# Learning an Interface by Mutation: A Minibinder on a Nucleotidyltransferase Domain

The target is a nucleotidyltransferase domain-containing protein from Bacteroidota. Enzymes of this family transfer nucleotides onto other molecules.

Target sequence: MPSIPFFSYIKVMKAETSILPKFISRKLSAIEHLCRKHQVKNLWVFGSVLREDYRPDSDIDILYELDEKNIPDEVYLDNLDTFADALTQLLGRKTDFVHAPSLKNPYFIREIEATKIPLYVQKPEEVSV

The binder is an 85-residue minibinder.

Starting design: MSVRTELYRLLEEFREARRRDAEEARRVAMRILEILAEVSPGRRARMFRLFLAEKRNAEGEELDRMNRIFAANLERYIREVLRAL

Co-folded model of the target and the binder:
Amino acid sequence: MPSIPFFSYIKVMKAETSILPKFISRKLSAIEHLCRKHQVKNLWVFGSVLREDYRPDSDIDILYELDEKNIPDEVYLDNLDTFADALTQLLGRKTDFVHAPSLKNPYFIREIEATKIPLYVQKPEEVSV
Amino acid sequence: MSVRTELYRLLEEFREARRRDAEEARRVAMRILEILAEVSPGRRARMFRLFLAEKRNAEGEELDRMNRIFAANLERYIREVLRAL
């Protein structure tokens, strides 16, 4: 019997917020606001913050992807810097940002893909502007 | 030599190097970012360094865009730090 629908179900269940630390899951609405404001296409958390031995002083690993076409060149890095600062202040912890499209190391990619949990996914716009 | 004077000099070197020698431009940019990190601690300089590293893997139109992004944003970063001194 094929179990493809079951695997799809499990994959969707991994995105549930109930497996996020409370200091993150309580702030998902604010995270969504920041992502919309700063043209973030996708945001994930990964790594040690998801492990049982996570400490309050540990860094938070954030994986991100920007909606590149909607960010003017002249403010691109300022936009990213402002987003990073706002997210860091919101979470109250030092945050390390990893740019998803720039990942090249297959061992690191595999590790991230195995642990990442989505925090935000940009909804498609049906009508431009 | 003051930090202000050195940053202005390095910015001019960066502008000149961009026209001729991408590797020299990268080295000058890294020196600028080192100074900016010293006088204005935070993640901003690290973010610029990561962007430079990403540029090494880009080509064609993507690289042209990343070069425009880097130059415009670096100049703004320098001016903002200088205003705060």

Structures and binding effects alike are computed here; none has been measured.

The starting design lays its helices 3 and 4 against the target. The target offers many acids: Glu68, Asp73, Asp78, Asp81 and Asp85. Binder arginines answer them. Arg43 pairs with Asp85, Arg44 with Asp78 and Asp81, Arg65 with Glu68 and Asp73, Arg68 with Asp73, and Arg76 with Asp78. Between these charges, binder Met47, Phe48, Phe51 and Ile69 gather around target Leu77, with Ile69 also meeting Tyr76. Binder Asn73 hydrogen-bonds to the target backbone at Asp73, Leu77 and Asp78, and binder Glu54 reaches Ser102. One awkward spot is binder Glu80, which lies near Asp78, an acid like itself.

Each trial changes the current baseline, which at first is the starting design.

## 1. Leu50→Tyr

Q: Leu50 is in binder helix 3. What does Leu50→Tyr, a larger and more polar aromatic, do?

A: Predicted binding is essentially unchanged, and the baseline stays. Neither Leu50 nor Tyr50 holds a lasting contact with the target. With no contact to win or lose here, a neutral result is unsurprising.

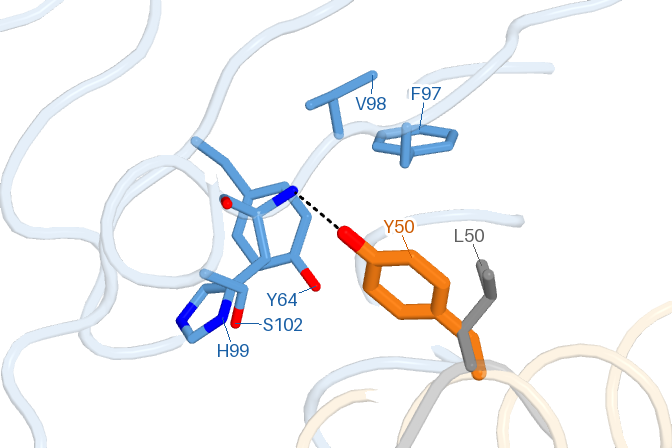
Leu50→Tyr, with the old side chain gray, the new one orange, and target Tyr64, Phe97, Val98, His99 and Ser102 blue. These views use one predicted model apiece and draw its polar contacts as dashes; the discussion ignores those that don't recur across predictions.

## 2. Arg76→His/Glu80→Gln

Q: Both residues are in binder helix 4. How does the pair Arg76→His/Glu80→Gln fare?

A: It comes out far behind in the prediction, so the baseline stays. Arg76 had a salt bridge with target Asp78; His76 has no lasting contact. Gln80 sheds the like-charge clash with Asp78 and hydrogen-bonds to the backbone of target Phe97 and His99, but the whole binder now sits differently. Losing a positive charge beside an acid may contribute, though the two mutations cannot be separated.

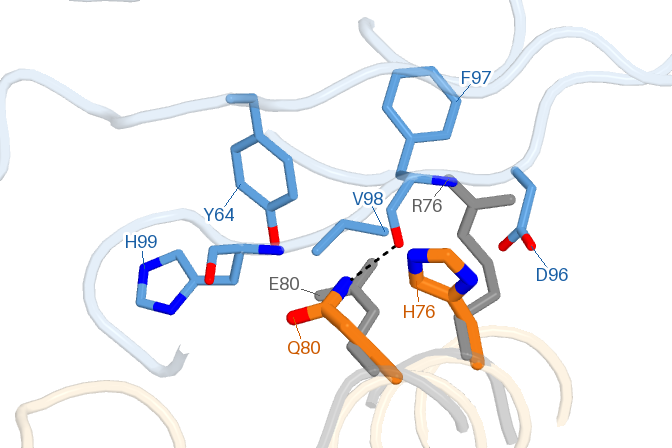
Arg76→His/Glu80→Gln, with the old binder laid onto the new pose and target Tyr64, Asp96, Phe97, Val98 and His99 drawn.

## 3. Arg76→Trp

Q: What if Arg76→Trp is made alone, trading the charge for a large aromatic?

A: The modelled interface deteriorates badly, and the baseline is kept. The salt bridge to target Asp78 disappears and Trp76 finds no lasting replacement. Nearby, binder Asn73 also loses its hydrogen bond to the backbone of Asp78. The lost charge pairing probably plays a part, but the contacts do not show why the drop is so large.

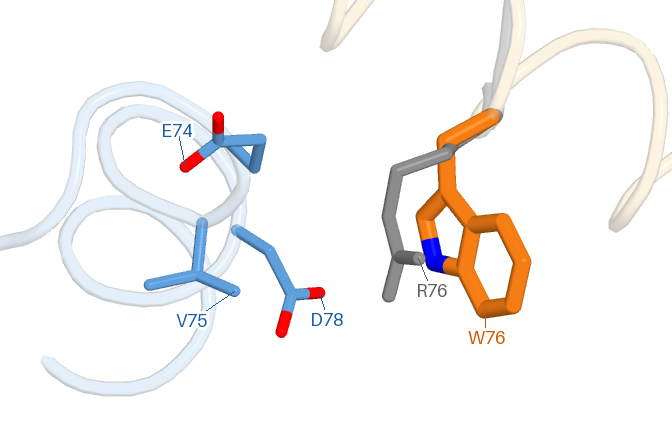
Arg76→Trp, with target Glu74, Val75 and Asp78 drawn.

## 4. Ile69→Val

Q: Ile69 is in helix 4. Does Ile69→Val, a slightly smaller side chain, matter?

A: Yes: it is predicted to diminish binding greatly, and the baseline stays. Ile69 lies against target Asp73, Tyr76 and Leu77. For the valine version the model does not settle on a trustworthy placement, so its contacts cannot be compared. One inference is that the smaller side chain fills this spot less well.

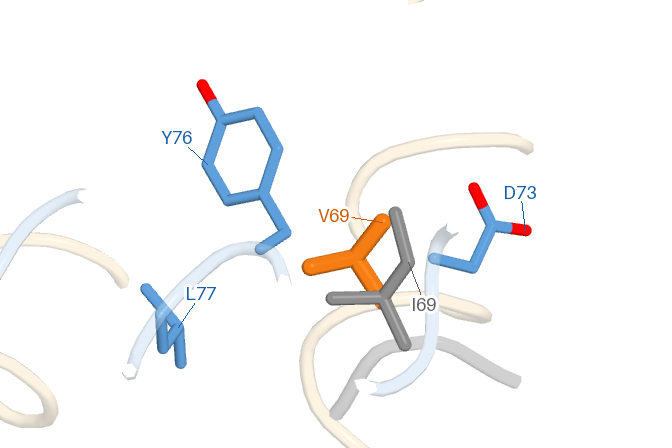
Ile69→Val, with target Asp73, Tyr76 and Leu77 drawn.

## 5. Asn57→Gly

Q: Asn57 is in helix 3. What follows from Asn57→Gly, which removes the side chain altogether?

A: Predicted binding is improved, and this design becomes the baseline. Asn57 had only a marginal contact with target Lys104, and Gly57 has none. The binder shifts: Arg43 now pairs with Asp81 as well as Asp85, and Arg46 hydrogen-bonds to Thr88, while Arg43 gives up Thr88 and Arg44 its bridge to Asp78. The gain may come from this rearrangement, since the glycine itself adds no contact.

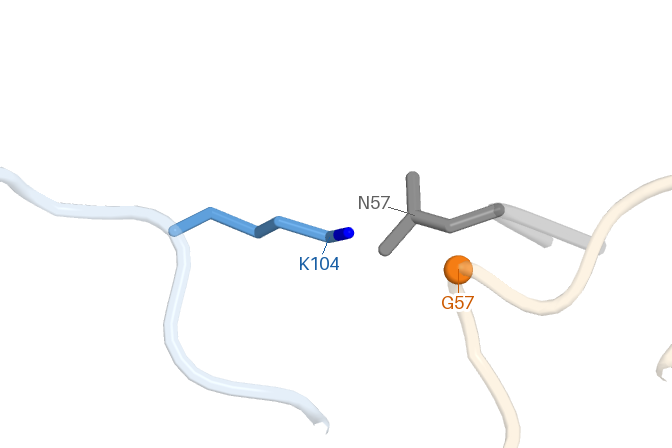
Asn57→Gly, with target Lys104 drawn.

## 6. Leu74→Ala

Q: Leu74 is in helix 4. With Gly57 in place, what does Leu74→Ala do?

A: The modelled interface improves again, and Ala74 joins the baseline. Neither side chain holds a contact with the target, so any benefit must be indirect. Elsewhere, salt bridges appear from binder Arg44 to Asp81 and from Arg65 to Glu68, and binder Glu59 meets Lys104. Binder Lys55 loses its contacts with Glu68 and Tyr76. Why a smaller residue here should help is not clear from these contacts.

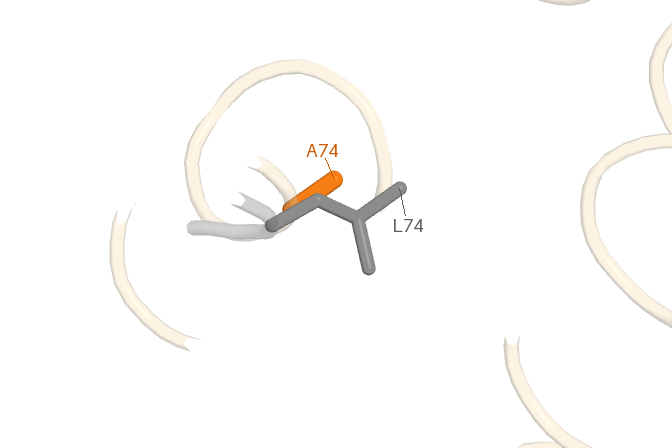
Leu74→Ala, where no target residue is close enough to be drawn.

## 7. Arg43→Ala/Arg65→Tyr

Q: Arg43 is in helix 3 and Arg65 in helix 4. What happens when both charges go, as Arg43→Ala/Arg65→Tyr?

A: Predicted binding is sharply reduced; the baseline is retained. Arg43 bridged target Asp81 and Asp85, while Ala43 only grazes Asp81. Arg65 bridged Glu68 and hydrogen-bonded to its backbone; Tyr65 lies against Glu68 and Tyr76 without that charge pairing. Binder Arg44 and Arg46 also lose their links to Asp81 and Thr88. Removing two positive charges from an acidic surface is a likely cause, but the shares are unknown.

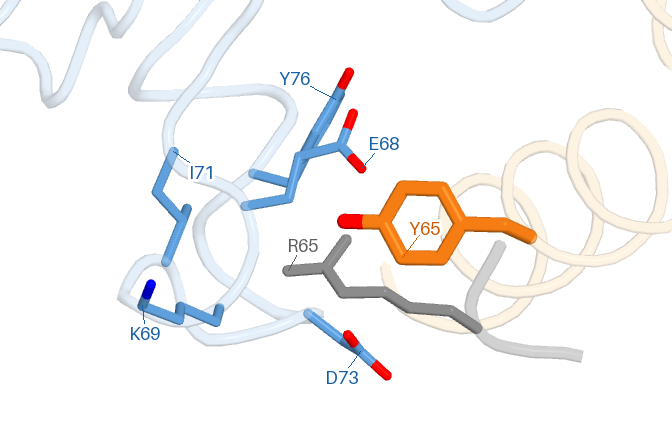
Arg65→Tyr from this pair, with target Glu68, Lys69, Ile71, Asp73 and Tyr76 drawn.

## 8. Phe51→Tyr

Q: Phe51 is in helix 3. Does the one added hydroxyl of Phe51→Tyr make a difference?

A: It does: the mutant comes out behind in the prediction, and the baseline stays. Both rings touch target Tyr76 and Leu77, so the local contacts look alike. The bridge from binder Arg44 to Asp81 is lost. Perhaps the more polar ring is less at ease beside Leu77.

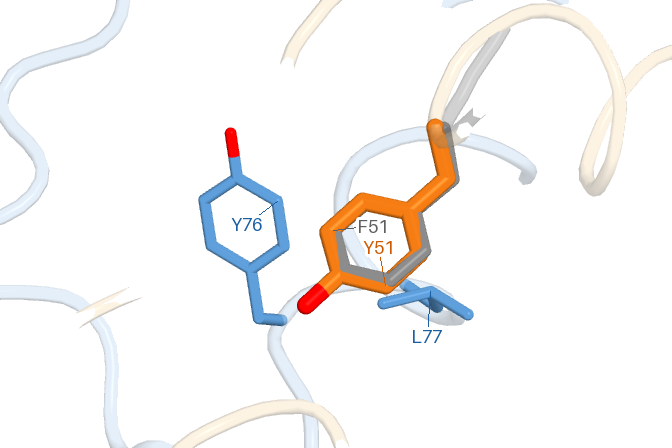
Phe51→Tyr, with target Tyr76 and Leu77 drawn.

## 9. Arg65→Trp

Q: Arg65→Trp is now tried alone. Can a big aromatic serve at this position in helix 4?

A: It is predicted to diminish binding greatly, leaving the baseline as it was. Trp65 gains surface contact with target Tyr76 and His99 and keeps Glu68, but the salt bridge to Glu68 and the hydrogen bond to its backbone are gone. The likely reason is that a neutral ring cannot replace a positive charge beside an acid.

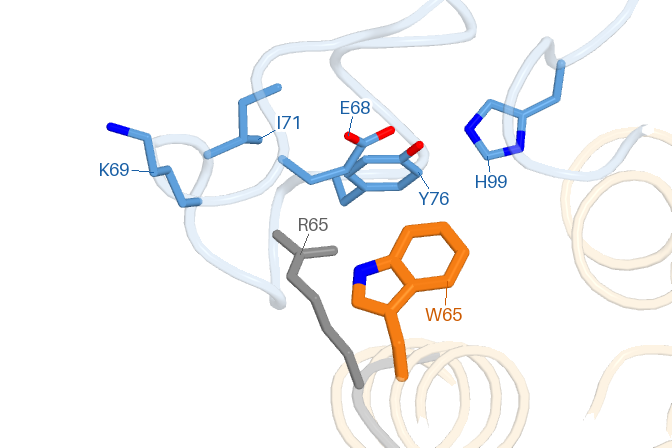
Arg65→Trp, with target Glu68, Lys69, Ile71, Tyr76 and His99 drawn.

## 10. Glu75→Arg

Q: Glu75 is in helix 4. What does the full charge reversal Glu75→Arg do?

A: Predicted binding is about the same, so the baseline does not move. Neither side chain has a lasting contact with the target. Binder Arg44 loses its bridge to Asp81, apparently without a net cost. The new charge probably sits too far from the target's acids to matter much.

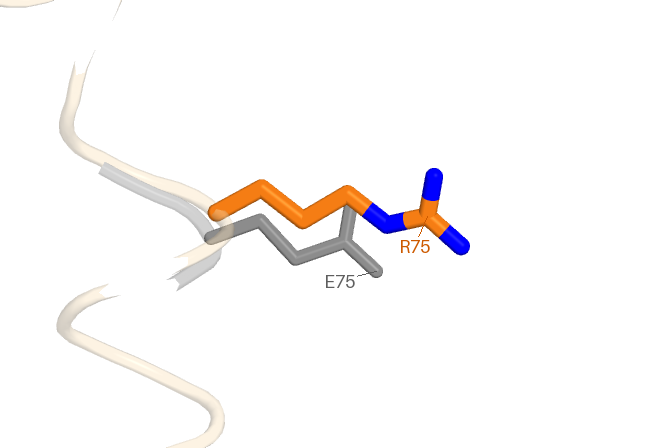
Glu75→Arg, where no target residue is close enough to be drawn.

## 11. Glu54→His

Q: Glu54 is in helix 3. How does Glu54→His, which removes a negative charge, turn out?

A: There is no real change in predicted binding, and the baseline stands. Both side chains hydrogen-bond to target Tyr64 and Tyr76 and touch His99. The backbone hydrogen bond to Ser102 passes from residue 54 to binder Ala53. His54 also removes a like charge near Glu68, but Arg43 and Arg44 lose contacts with Asp81, and Met47 with Leu77. These effects may offset one another.

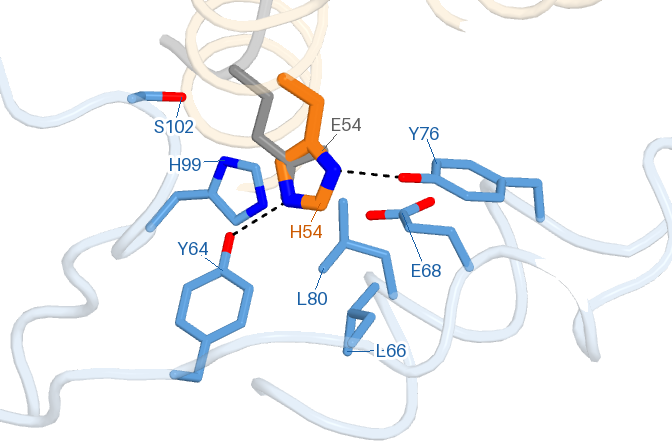
Glu54→His, with target Tyr64, Leu66, Glu68, Tyr76, Leu80, His99 and Ser102 drawn.

## 12. Arg46→Leu/Glu59→Leu

Q: Arg46 is in helix 3 and Glu59 in a loop. What does making both greasy, as Arg46→Leu/Glu59→Leu, do?

A: The modelled interface deteriorates severely, and the baseline is kept. Arg46 hydrogen-bonded to target Thr88, and Glu59 bridged Lys104. Leucine can do neither, which may explain part of the loss. The mutant's placement is too uncertain to read its contacts, and the pair does not show which change matters more.

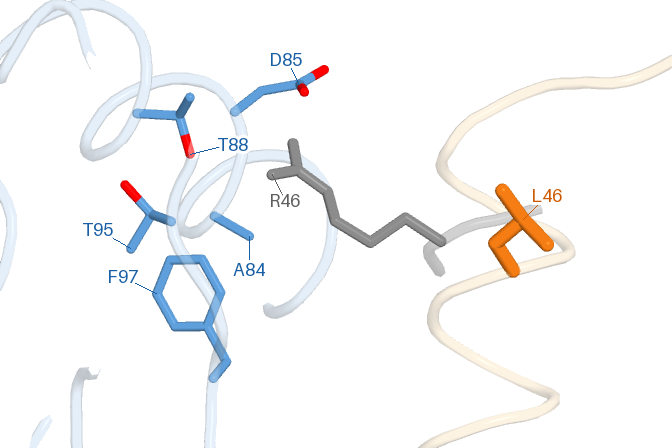
Arg46→Leu from this pair, with target Ala84, Asp85, Thr88, Thr95 and Phe97 drawn.

## 13. Met47→Ala

Q: Met47 is in helix 3. Is its long side chain needed, or will Met47→Ala do?

A: Predicted binding is roughly unchanged, and the baseline remains. Both residues touch target Leu77 and Asp81. Around them, Arg44 gains a bridge to Asp78 and Phe48 meets Leu77, while binder Ala72 leaves Asp73 and binder Tyr77 loses its hydrogen bond to Asp78. The gains and losses seem to balance.

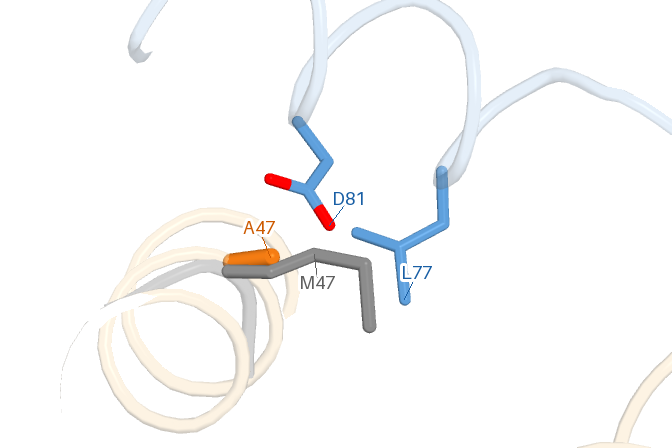
Met47→Ala, with target Leu77 and Asp81 drawn.

## 14. Leu52→Lys/Lys55→Tyr

Q: Both residues are in helix 3. What comes of Leu52→Lys/Lys55→Tyr?

A: The pair is predicted to boost binding, and both mutations enter the baseline. None of the side chains, old or new, has a lasting contact with the target. Elsewhere, binder Arg44 gains a salt bridge with Asp78, while Glu59 loses surface contact with Lys104. The contacts do not explain the gain directly, nor show which mutation brings it.

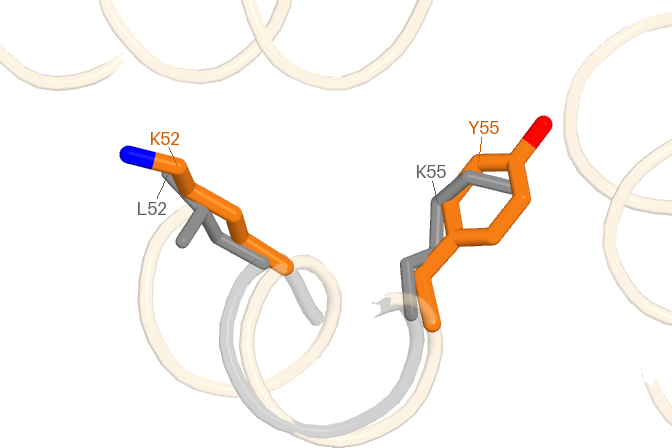
Leu52→Lys/Lys55→Tyr, where no target residue is close enough to be drawn.

## 15. Phe51→Trp/Arg76→Tyr

Q: Phe51 in helix 3 and Arg76 in helix 4 both change. How does Phe51→Trp/Arg76→Tyr compare?

A: Predicted binding is reduced, and the baseline stays. Trp51 keeps target Leu77 but loses Tyr76. Tyr76 of the binder drops Arg76's bridge to Asp78 and its hydrogen bond to the backbone of Glu74. Arg46 gains a bridge to Asp85, but Arg44 loses Asp78. A bulkier ring may fit less well at 51, though the pair leaves this open.

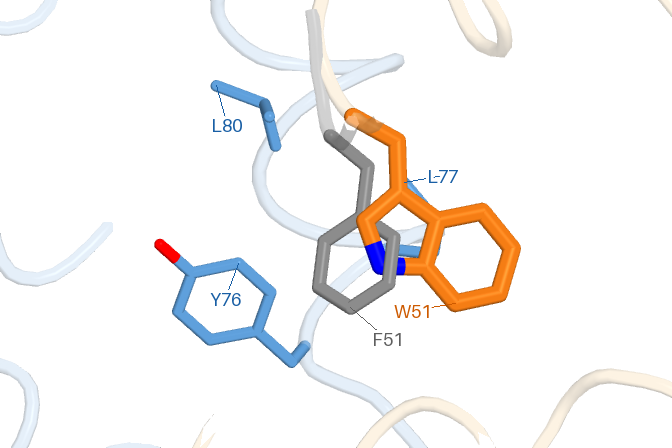
Phe51→Trp from this pair, with target Tyr76, Leu77 and Leu80 drawn.

## 16. Phe51→Arg/Glu59→Ser

Q: Arginines serve this binder elsewhere. What of Phe51→Arg, in helix 3, with Glu59→Ser in the loop?

A: The pair comes out far behind, so the baseline is unchanged. Arg51 still touches target Leu77 but not Tyr76, and Ser59 gives up a marginal contact with Lys104. Binder Arg43, Arg44 and Arg46 each lose a contact, with Asp81, Asp78 and Ala84. A charged side chain probably suits the surface of Leu77 poorly, but the mutations came together.

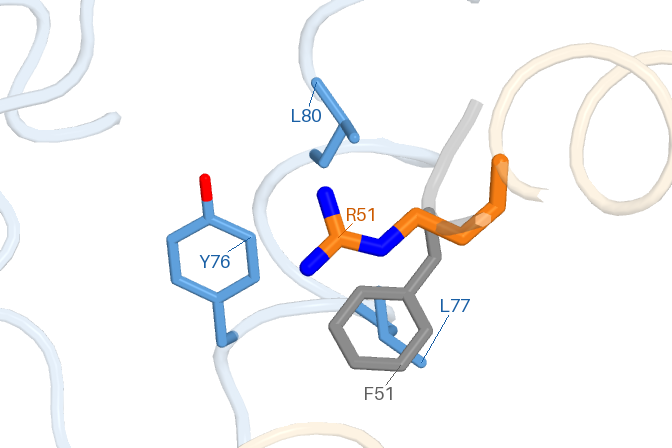
Phe51→Arg from this pair, with target Tyr76, Leu77 and Leu80 drawn.

## 17. Glu62→Asp

Q: Glu62 is in helix 4. What does Glu62→Asp, the same charge on a shorter side chain, do?

A: The prediction barely moves, and the baseline holds. Glu62 lies near target Glu68, acid beside acid; the shorter Asp62 has no lasting contact. Binder Phe48 also gains Leu77. Easing that repulsion might be expected to help, but no clear benefit appears.

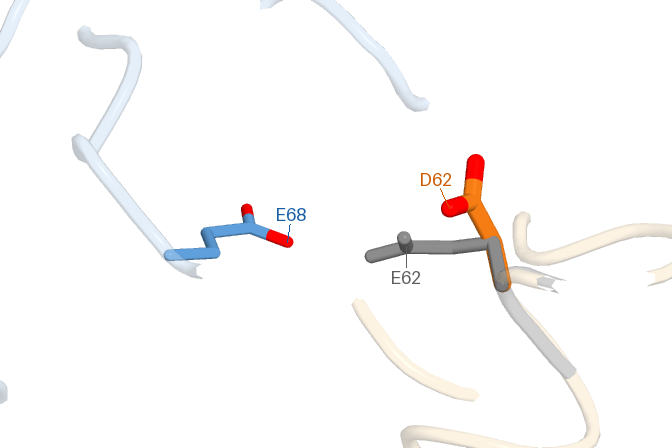
Glu62→Asp, with target Glu68 drawn.

## 18. Ile69→Leu

Q: Back in helix 4, can Ile69→Leu, equal in size but branched differently, stand in?

A: The modelled interface deteriorates, and the baseline stays. Leu69 touches the same target residues, Asp73 and Tyr76, but Arg44 loses its bridge to Asp78. Since the local contacts match, the shape of the side chain may be what counts.

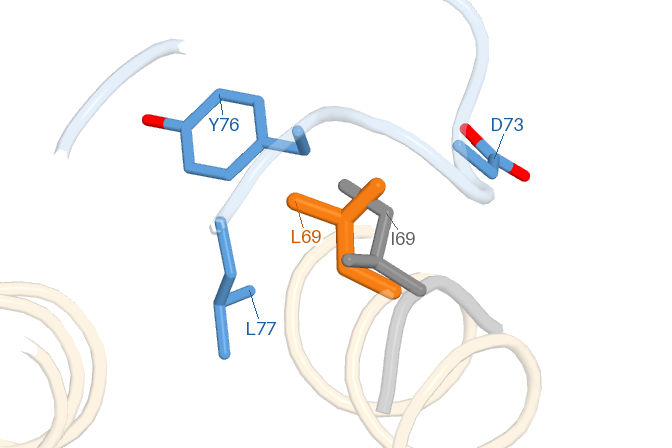
Ile69→Leu, with target Asp73, Tyr76 and Leu77 drawn.

## 19. Glu62→His/Arg76→Tyr

Q: Both residues are in helix 4. Where does Glu62→His/Arg76→Tyr land?

A: Predicted binding is about level with the baseline, which stays. His62 hydrogen-bonds to target Glu68 where Glu62 repelled it. Binder Tyr76 loses the links to Asp78 and Glu74, and Arg44 also loses Asp78. Arg65 trades its bridge to Glu68 for one to Asp73. The better partner for Glu68 may offset the losses, but the pair cannot prove it.

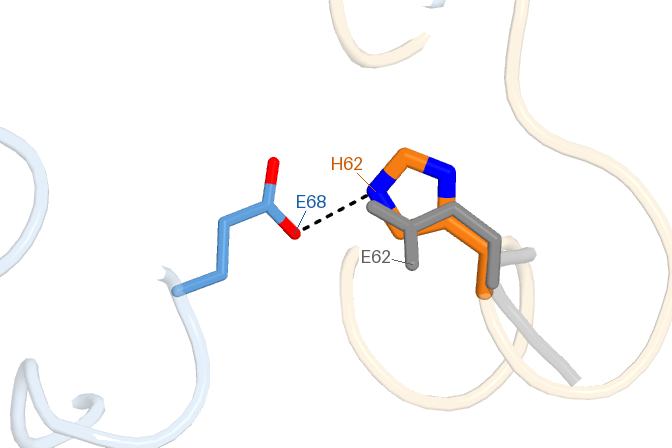
Glu62→His from this pair, with target Glu68 drawn.

## The best design

The best design carries Asn57→Gly, Leu74→Ala and Leu52→Lys/Lys55→Tyr, and is predicted to bind far better than the start.

Final design: MSVRTELYRLLEEFREARRRDAEEARRVAMRILEILAEVSPGRRARMFRLFKAEYRGAEGEELDRMNRIFAANAERYIREVLRAL

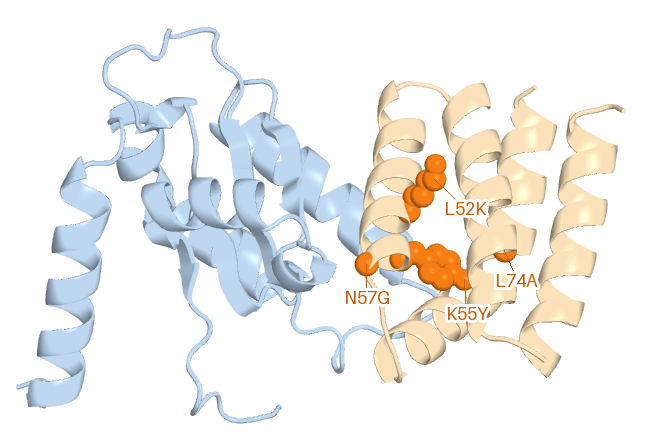
The whole final complex, with the target pale blue, the binder pale orange, and the side chains that differ from the start as orange spheres.

## What this target wants from a binder

The predictions favor positive side chains facing the target's acids. Arg65, beside Glu68, is the clearest case: tryptophan alone fails there, and tyrosine fails alongside another mutation. Arg43, facing Asp81 and Asp85, looks important but was changed only in that pair. Arg68, on Asp73, was never tested. Arg76 is less certain: tryptophan is costly, yet tyrosine is tolerated when Glu62→His comes with it.

Near Tyr76 and Leu77, the predictions favor nonpolar side chains of particular shape. Phenylalanine is the best residue tried at 51, and isoleucine at 69, where even valine and leucine lose ground. Asn73, which hydrogen-bonds to the target backbone, was not tested.

Other positions are forgiving: Leu50→Tyr, Met47→Ala, Glu54→His, Glu62→Asp and Glu75→Arg each change little. The gains come from positions with little or no direct contact, 57, 74 and the pair 52 and 55, so residues beyond the interface deserve attention too.

What to avoid, on these predictions, is a neutral ring in place of Arg65, a reshaped side chain at 69, and, less certainly, a charge at 51.